# Nanobody edits at the surface of the twitching motility protein PilT

The target is the twitching motility protein PilT from the Terrabacteria group, possibly a single domain of it: MSSYIVDTSVVIQRLIRDTQTEHARALFSGLVDDDGLIVPEFCLLECTNVLWKQVRFQGMTSTTADLLINDLTNLPLTVYSAAEFLRRGLKIGLAHQLAIYDSVYIALAESLGYPLITVDEHQSKAALAEGIPLKSLSDFKSLS

The starting binder is a nanobody (VHH): EVQLVESGGGLVQAGGSLRLSCVASGITISSSPLAWYRQPPGNERDWVATINKDGTAYADSVKGRFTVSRDNAKNTLYLQMNSLEPEDTATYYCWDVTNKIWGQGTLVTVSS

Computed backbone of the complex, before any changes:
């Protein structure tokens, strides 16, 4: 079983075409039966808010956003409650000047000992400083 | 004092097997996520495997060939390495994620 913590930026690369979408697709397509990508529950809310902004400000149709919500809910994500990680998340956020929404991913990775995948340089730097293993999204490539 | 001490490294031919040990003292290993990392010559440390209360996880490059386990009575973490390849050549470290303690490392050399 291979498990990674992924943040919203990685999930969004899979949902909305962007510069690292091919790598995100390779990550998700490379999973086998018991493998999983791990997120805190608010990650789903953050992804939904990105879609809301795409409709409001970026020209996405509400029909397209509805299709993408369906895709999001069908992704093979293992969802954890964030409640256990609030105290540790706060300490990390204060130490590294990260928003709590970013620092809770690091706290979750720490509690499980699994690598974090993120495209955010600030989050990556903080994770390394806390001794959290990182995996670059660019390491995931299609074999085609 | 809290220490992690790796052993079991050495020279092995490709296709061979080794078992690494990491003996902990000053802590109880059953309560922490424990991990193996490796540092190939001239490169950074790479994550290899983790064991925690919920199970085990492996880097893609070792999945199916390596198995992490622990013996709580001996306070020892193990890494069973099978079907070794020259690319597995590295110094292997154990890491206590909660206490943020590295072992000193054990060198594994896989010859072709």
């Amino acid at each position: 079983m291979s498990s990674y913590i992924v943040d919203t930026s990685v999930v969004i690369q899979r949902l909305i075409r962007d510069t690292q979408t091919e790598h995100a697709r390779a990550l998700f397509s490379g999973l086998v039966d018991d493998d999983g990508l791990i997120v805190p529950e608010f990650c789903l809310l953050e992804c939904t808010n990105v879609l809301w902004k795409q409709v409001r400000f970026q020209g996405m149709t509400s029909t397209t956003a509805d299709l993408l919500i369906n895709d999001l809910t069908n992704l093979p994500l293992t969802v954890y409650s964030a409640a256990e990680f609030l105290r540790r998340g706060l300490k990390i956020g204060l130490a590294h000047q990260l928003a709590i929404y970013d620092s809770v991913y690091i706290a979750l990775a720490e509690s499980l000992g699994y690598p974090l995948i993120t495209v955010d340089e600030h989050q990556s730097k903080a994770a390394l400083a806390e001794g959290i293993p990182l995996k670059s999204l660019s390491d995931f490539k299609s074999l085609s | 004092e809290v220490q992690l001490v790796e052993s079991g490294g050495g020279l092995v031919q490709a296709g061979g097997s080794l078992r690494l040990s990491c003996v902990a003292s000053g802590i109880t290993i059953s309560s922490s996520p424990l991990a193996w990392y490796r540092q190939p010559p001239g490169n950074e440390r790479d994550w290899v495997a983790t064991i925690n209360k919920d199970g085990t996880a492996y880097a893609d490059s070792v999945k199916g060939r390596f198995t992490v386990s622990r013996d709580n009575a001996k306070n020892t973490l193990y890494l069973q390495m099978n079907s070794l390849e020259p690319e597995d050549t590295a110094t292997y470290y154990c890491w206590d994620v909660t206490n943020k303690i590295w072992g000193q490392g054990t060198l594994v050399t896989v010859s072709s």

Residues are numbered sequentially along each chain, without an antibody numbering scheme. All structures and binding effects described here are computational predictions, with no experimental measurements behind them.

The site centers on the target's helix end at E110–L112 and the following loop, G113–P115. Next to these lie a second stretch, E130–P133, and the N-terminal M1 and S2. In the starting model, the nanobody's CDR2 lies along target L112–Y114, its CDR3 reaches E110, E130 and G131, and its framework residues Y37 and W47 cover P133.

## Trial 1: T50S and G55S

Changing T to S at position 50 and G to S at position 55, both in CDR2, gives a predicted loss in binding. Binder T50 hydrogen-bonds to the backbone of target G113 and rests against G113 and Y114, while binder G55 only grazes Y114. The variant cannot be placed reliably on the target. The missing threonine methyl or the reduced backbone freedom at 55 could be responsible, and this pair does not separate them.

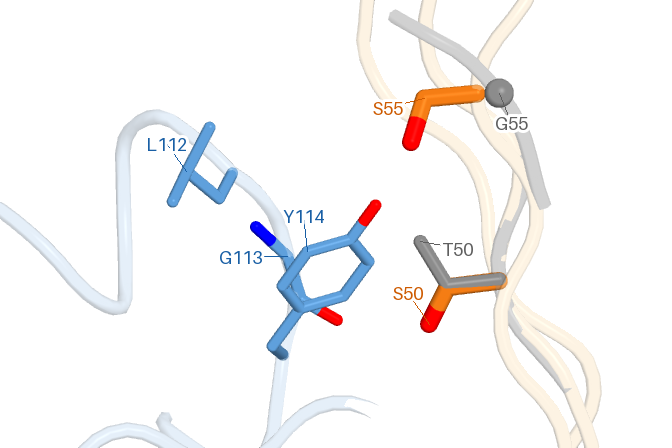
T50S and G55S, overlaid on the earlier pose near target L112, G113 and Y114, with old side chains in gray, new ones in orange and target residues in blue. Only one of the repeated predictions is pictured each time, with dashes for its possible hydrogen bonds; a bond that most other predictions lack is treated as absent in the text.

## Trial 2: N52R and Y58H

With N to R at position 52 and Y to H at position 58, the nanobody is predicted to bind more weakly. In CDR2, N52 hydrogen-bonds to both the target's L112 backbone and Y114, and Y58 uses its own backbone to bond with target M1 and S2. No dependable pose emerges for the variant. Arginine may be too long to replace the short amide, although histidine may also contribute.

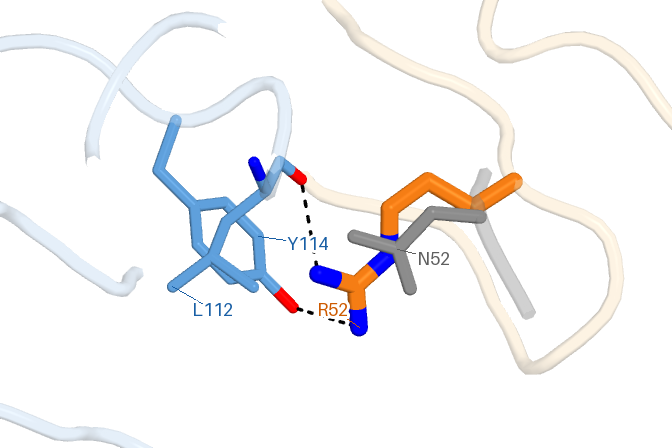
N52R beside target L112 and Y114.

## Trial 3: D54I

D to I at position 54 leaves predicted binding essentially unchanged. This CDR2 aspartate only brushes target Y80 and L112, whereas isoleucine settles against L112. The added hydrophobic contact brings no evident benefit, and the starting design remains the best design so far.

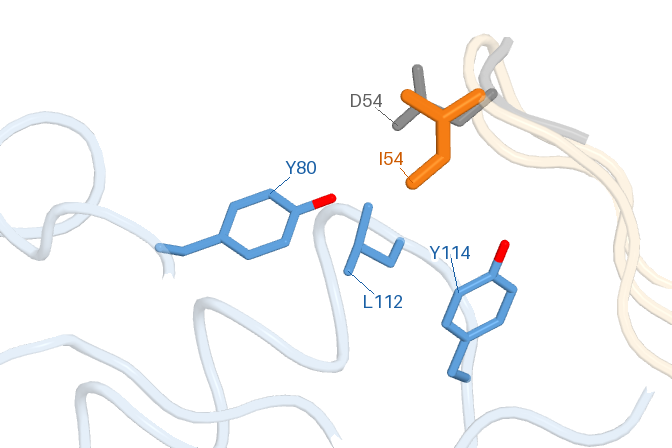
D54I near target Y80, L112 and Y114.

## Trial 4: N52W and K100H

The combination of N to W at position 52 and K to H at position 100 is predicted to impair binding. Binder K100, in CDR3, forms salt bridges with target E110 and E130 and a hydrogen bond to the E130 backbone, despite the nearby positive charge of target R88. Histidine is shorter and mostly neutral, and tryptophan is far bulkier than N52. Either could explain why the variant's position on the target is uncertain.

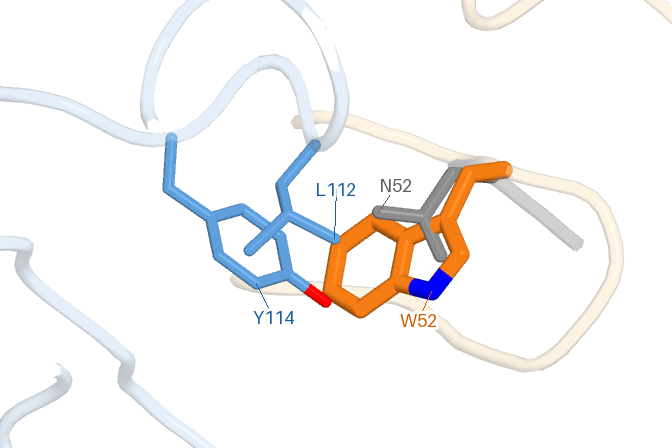
N52W, superimposed on the earlier pose, with target L112 and Y114.

## Trial 5: G55P

G to P at position 55 is predicted to diminish binding. The glycine makes almost no contact with target Y114, so lost contacts offer little explanation, and the proline variant has no trustworthy pose. Glycine permits backbone angles that other residues disfavor, which suggests that it helps shape the CDR2 turn. The loss with serine in trial 1 is compatible with this reading.

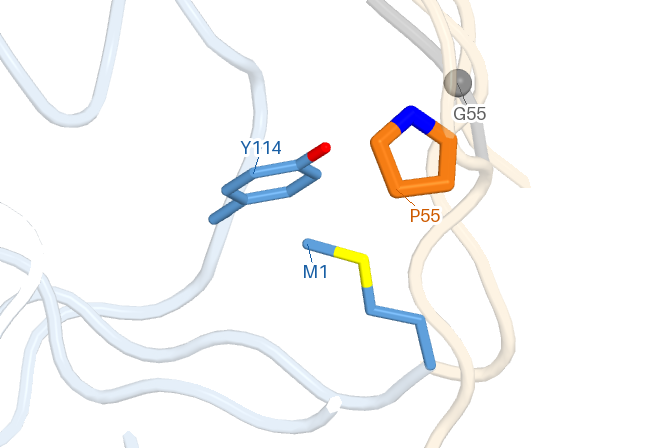
G55P, overlaid on the earlier pose, with target M1 and Y114.

## Trial 6: N52L

A predicted loss follows from N to L at position 52. Leucine is close to asparagine in size but cannot make its side-chain hydrogen bonds to target L112 and Y114, and the modelled complex becomes unreliable. Because this edit stands alone, it suggests that the polar amide matters beyond the space it fills.

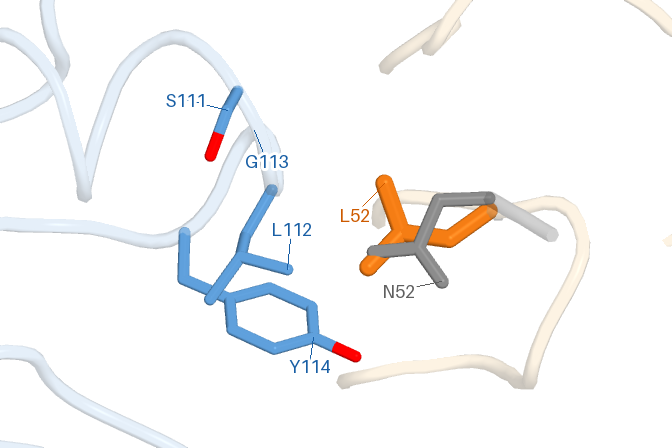
N52L, placed on the earlier pose, alongside target S111 through Y114.

## Trial 7: D54Y

The variant with D to Y at position 54 is predicted to bind more weakly. Tyrosine replaces a residue at the very edge of target Y80 and L112, and no clear binding arrangement results. Since isoleucine is tolerated here, the large ring is a likelier cause than removal of the charge.

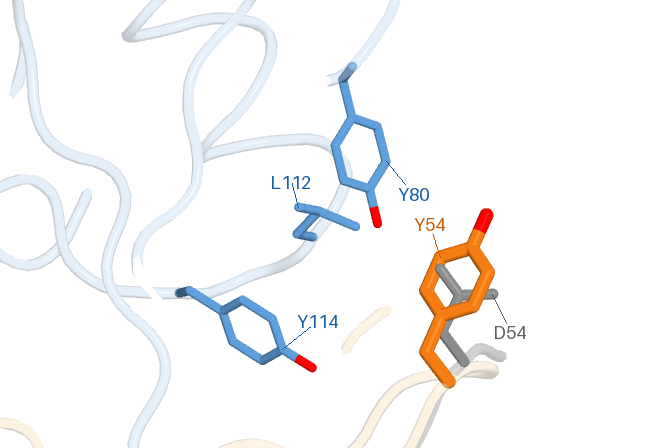
D54Y near target Y80, L112 and Y114.

## Trial 8: A57V and V97I

Together, A to V at position 57 and V to I at position 97 are predicted to impair binding. Binder A57, in CDR2, lies against target Y114, and V97, in CDR3, against E110. Both edits add only a little hydrophobic bulk, yet the variant cannot be positioned with confidence. The contacts do not explain this result.

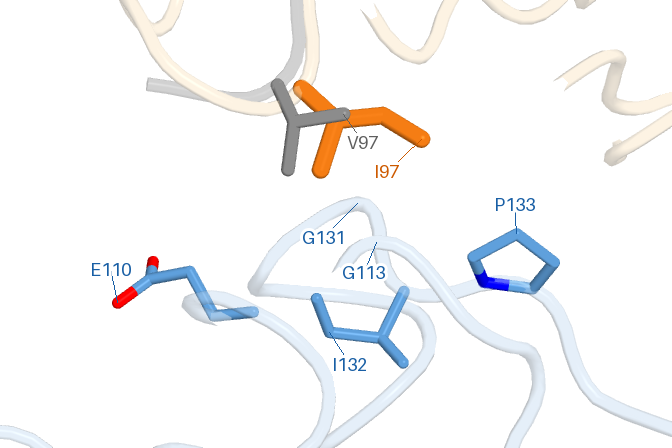
V97I among target E110, G113, G131, I132 and P133.

## Trial 9: N52F

N to F at position 52 also produces a predicted loss. The phenyl ring cannot reproduce the amide's bonds to target L112 and Y114, and the pose is again unresolved. Every replacement tried at 52, alone or paired, fits the inference that this spot needs a compact hydrogen-bonding group. The starting design is still the best design so far.

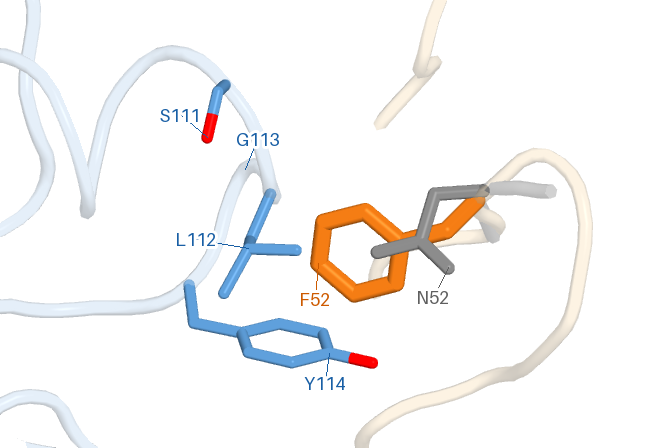
N52F, overlaid on the earlier pose, with target S111 through Y114.

## Trial 10: A57I and T98R

A to I at position 57, together with T to R at position 98, yields a large predicted gain. Where alanine touches only target Y114, isoleucine reaches S2, Y114 and P115. In CDR3, T98 has no lasting target contact, but arginine lies against S111 and hydrogen-bonds to its backbone near the helix end.

The nanobody also shifts on the target. Binder Y37, N52 and D54 gain hydrogen bonds to the G131 backbone, the G113 backbone and Y114, respectively. Binder P33 leaves L112, Y37 leaves P133, and T50 loses its bond to G113. The benefit may come from either edit or from the overall rearrangement. Both edits are carried forward in the best design so far.

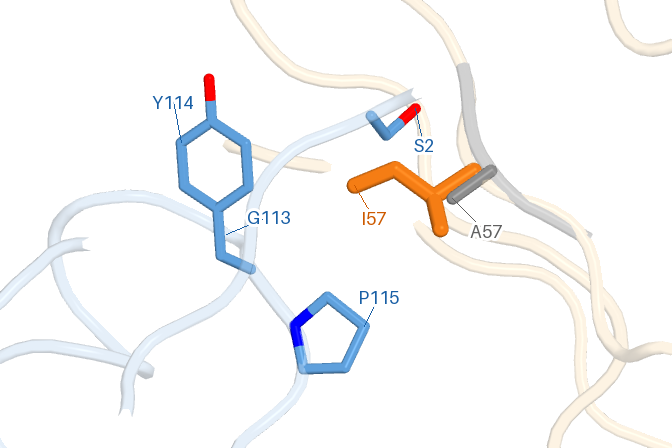
A57I with target S2, G113, Y114 and P115, the old binder being overlaid on the new pose.

## Trial 11: V97F

Adding V to F at position 97 is predicted to boost binding. Valine contacts only target E110, while phenylalanine extends to G113, I132 and P133 as well. The ring appears to fill a largely nonpolar space between the two target loops, where G113 has no side chain to obstruct it. Binder P33 also returns to L112. F97 is retained.

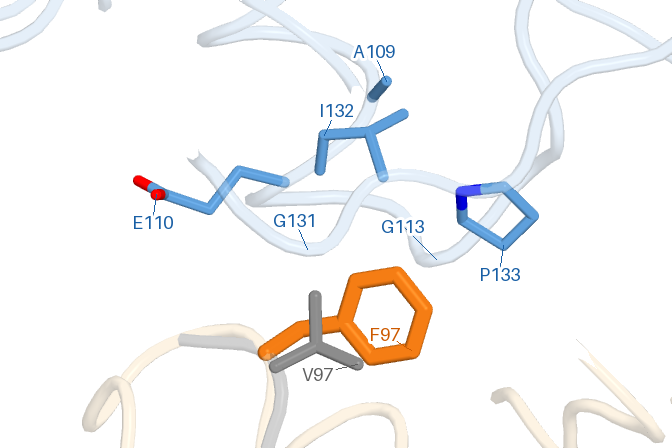
V97F amid target A109, E110, G113, G131, I132 and P133.

## Trial 12: D54N

With D to N at position 54, the design is predicted to bind more tightly still. In the shifted pose, aspartate both hydrogen-bonds to target Y114 and packs against it. Asparagine keeps the bond but not the packing. Binder T50 regains its bond to the G113 backbone, N52 trades a bond to G113 for one to Y114, and I57 meets M1, while P33 loses contact with G113 and R98 loses its bond to S111.

A neutral amide may be easier to bury than a carboxylate while still satisfying the tyrosine. Isoleucine, also neutral, offers no side-chain hydrogen bond, though it was tried only before the shift. N54 joins the best design so far.

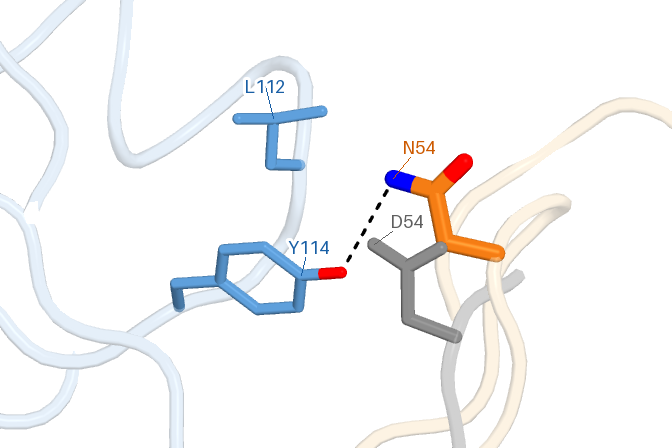
D54N beside target L112 and Y114.

## Trial 13: I57V and F97M

I to V at position 57 combined with F to M at position 97 is predicted to diminish binding. Valine touches target P115 instead of M1 and Y114, and methionine keeps G113 but loses I132 and P133. Binder P33 and N52 gain contacts with G113, but the hydrogen bonds from T50 to G113, N52 to Y114 and K63 to S2 disappear. Reduced hydrophobic coverage is a plausible cause, though it cannot be assigned to one edit. I57 and F97 stay.

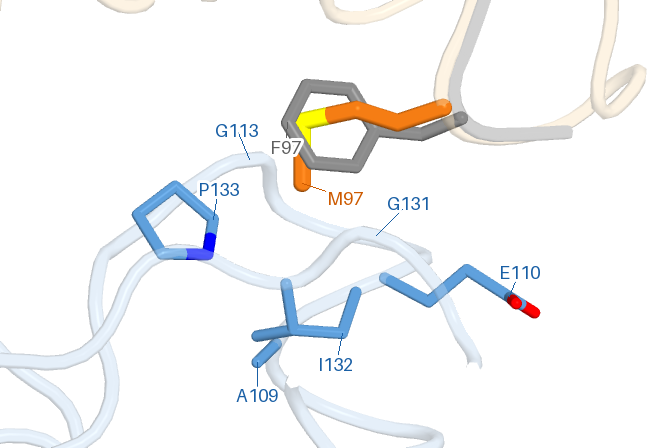
F97M amid target A109, E110, G113, G131, I132 and P133.

## Trial 14: T50S

On its own, T to S at position 50 causes a large predicted loss. Threonine packs against target G113 and bonds to its backbone, whereas serine only skims G113 and P133. Binder I57 loses M1, K63 loses its bond to S2, and D60 approaches the like-charged target D139, although R98 recovers its bond to S111. Since serine retains a hydroxyl, the threonine methyl probably supplies packing and holds that hydroxyl in position. The edit is not kept.

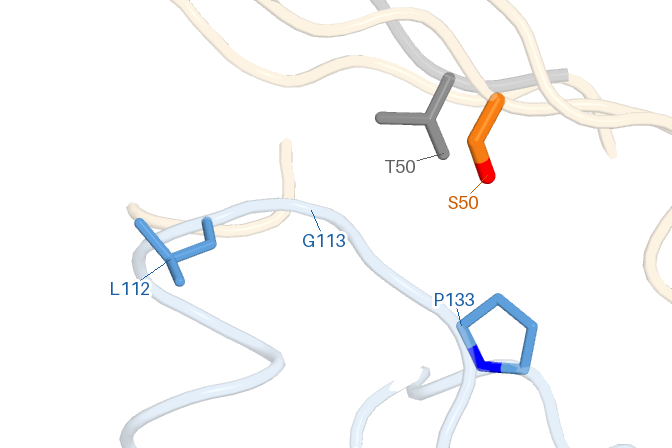
T50S near target L112, G113 and P133.

## Trial 15: P33K

P to K at position 33 is predicted to impair binding severely. This CDR1 proline rests on target L112, and the lysine variant has no credible placement. A long, charged side chain probably suits the leucine surface poorly, and losing proline's rigidity may also loosen the loop. P33 is kept.

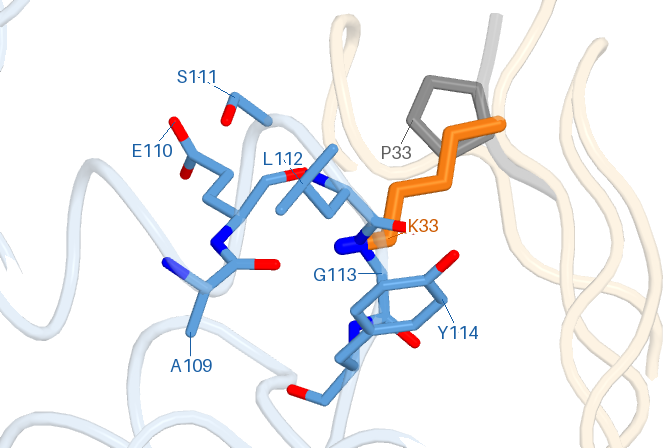
P33K, overlaid on the earlier pose, with target A109 through Y114.

## The best design overall

The best design comes from trial 12 and carries D54N, A57I, V97F and T98R: EVQLVESGGGLVQAGGSLRLSCVASGITISSSPLAWYRQPPGNERDWVATINKNGTIYADSVKGRFTVSRDNAKNTLYLQMNSLEPEDTATYYCWDFRNKIWGQGTLVTVSS

It is predicted to bind much more tightly than the starting nanobody, with moderate confidence in the modelled interface.

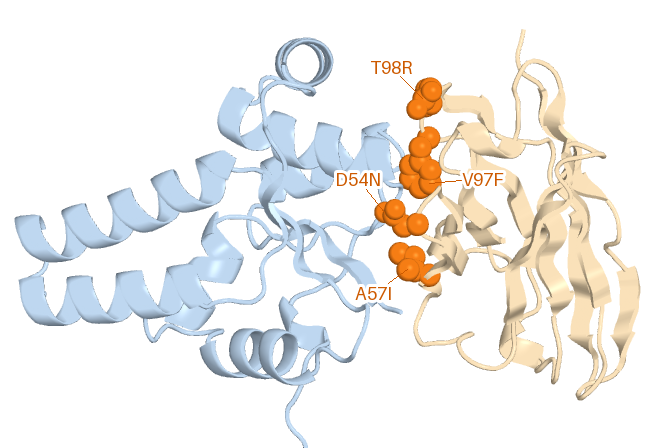
The final complex, with the target in pale blue, the binder in pale orange and the side chains that differ from the start as orange spheres.

## What the predictions favor at this site

Along target L112–Y114, the predictions favor compact polar side chains: binder T50 for the G113 backbone, N52 for the L112 backbone and Y114, and N54 for Y114. Around this polar center they favor nonpolar packing, with P33 on L112 and an aromatic ring at 97 spanning G113, I132 and P133. I57 covers M1 and Y114, but its benefit is not separated from that of R98, which has no steady target contact in the final model.

The final interface also includes binder W47 on target P115 and P133, Y37 and W95 bonded to the G131 backbone, D60 paired with K135, and K63 bonded to S2. Binder K100 bridges to E110 and E130. None of these binder residues is tested in isolation.

The predictions argue most strongly against serine at 50 and lysine at 33. They also disfavor hydrophobic or bulky replacements at 52, tyrosine at 54 and proline at 55.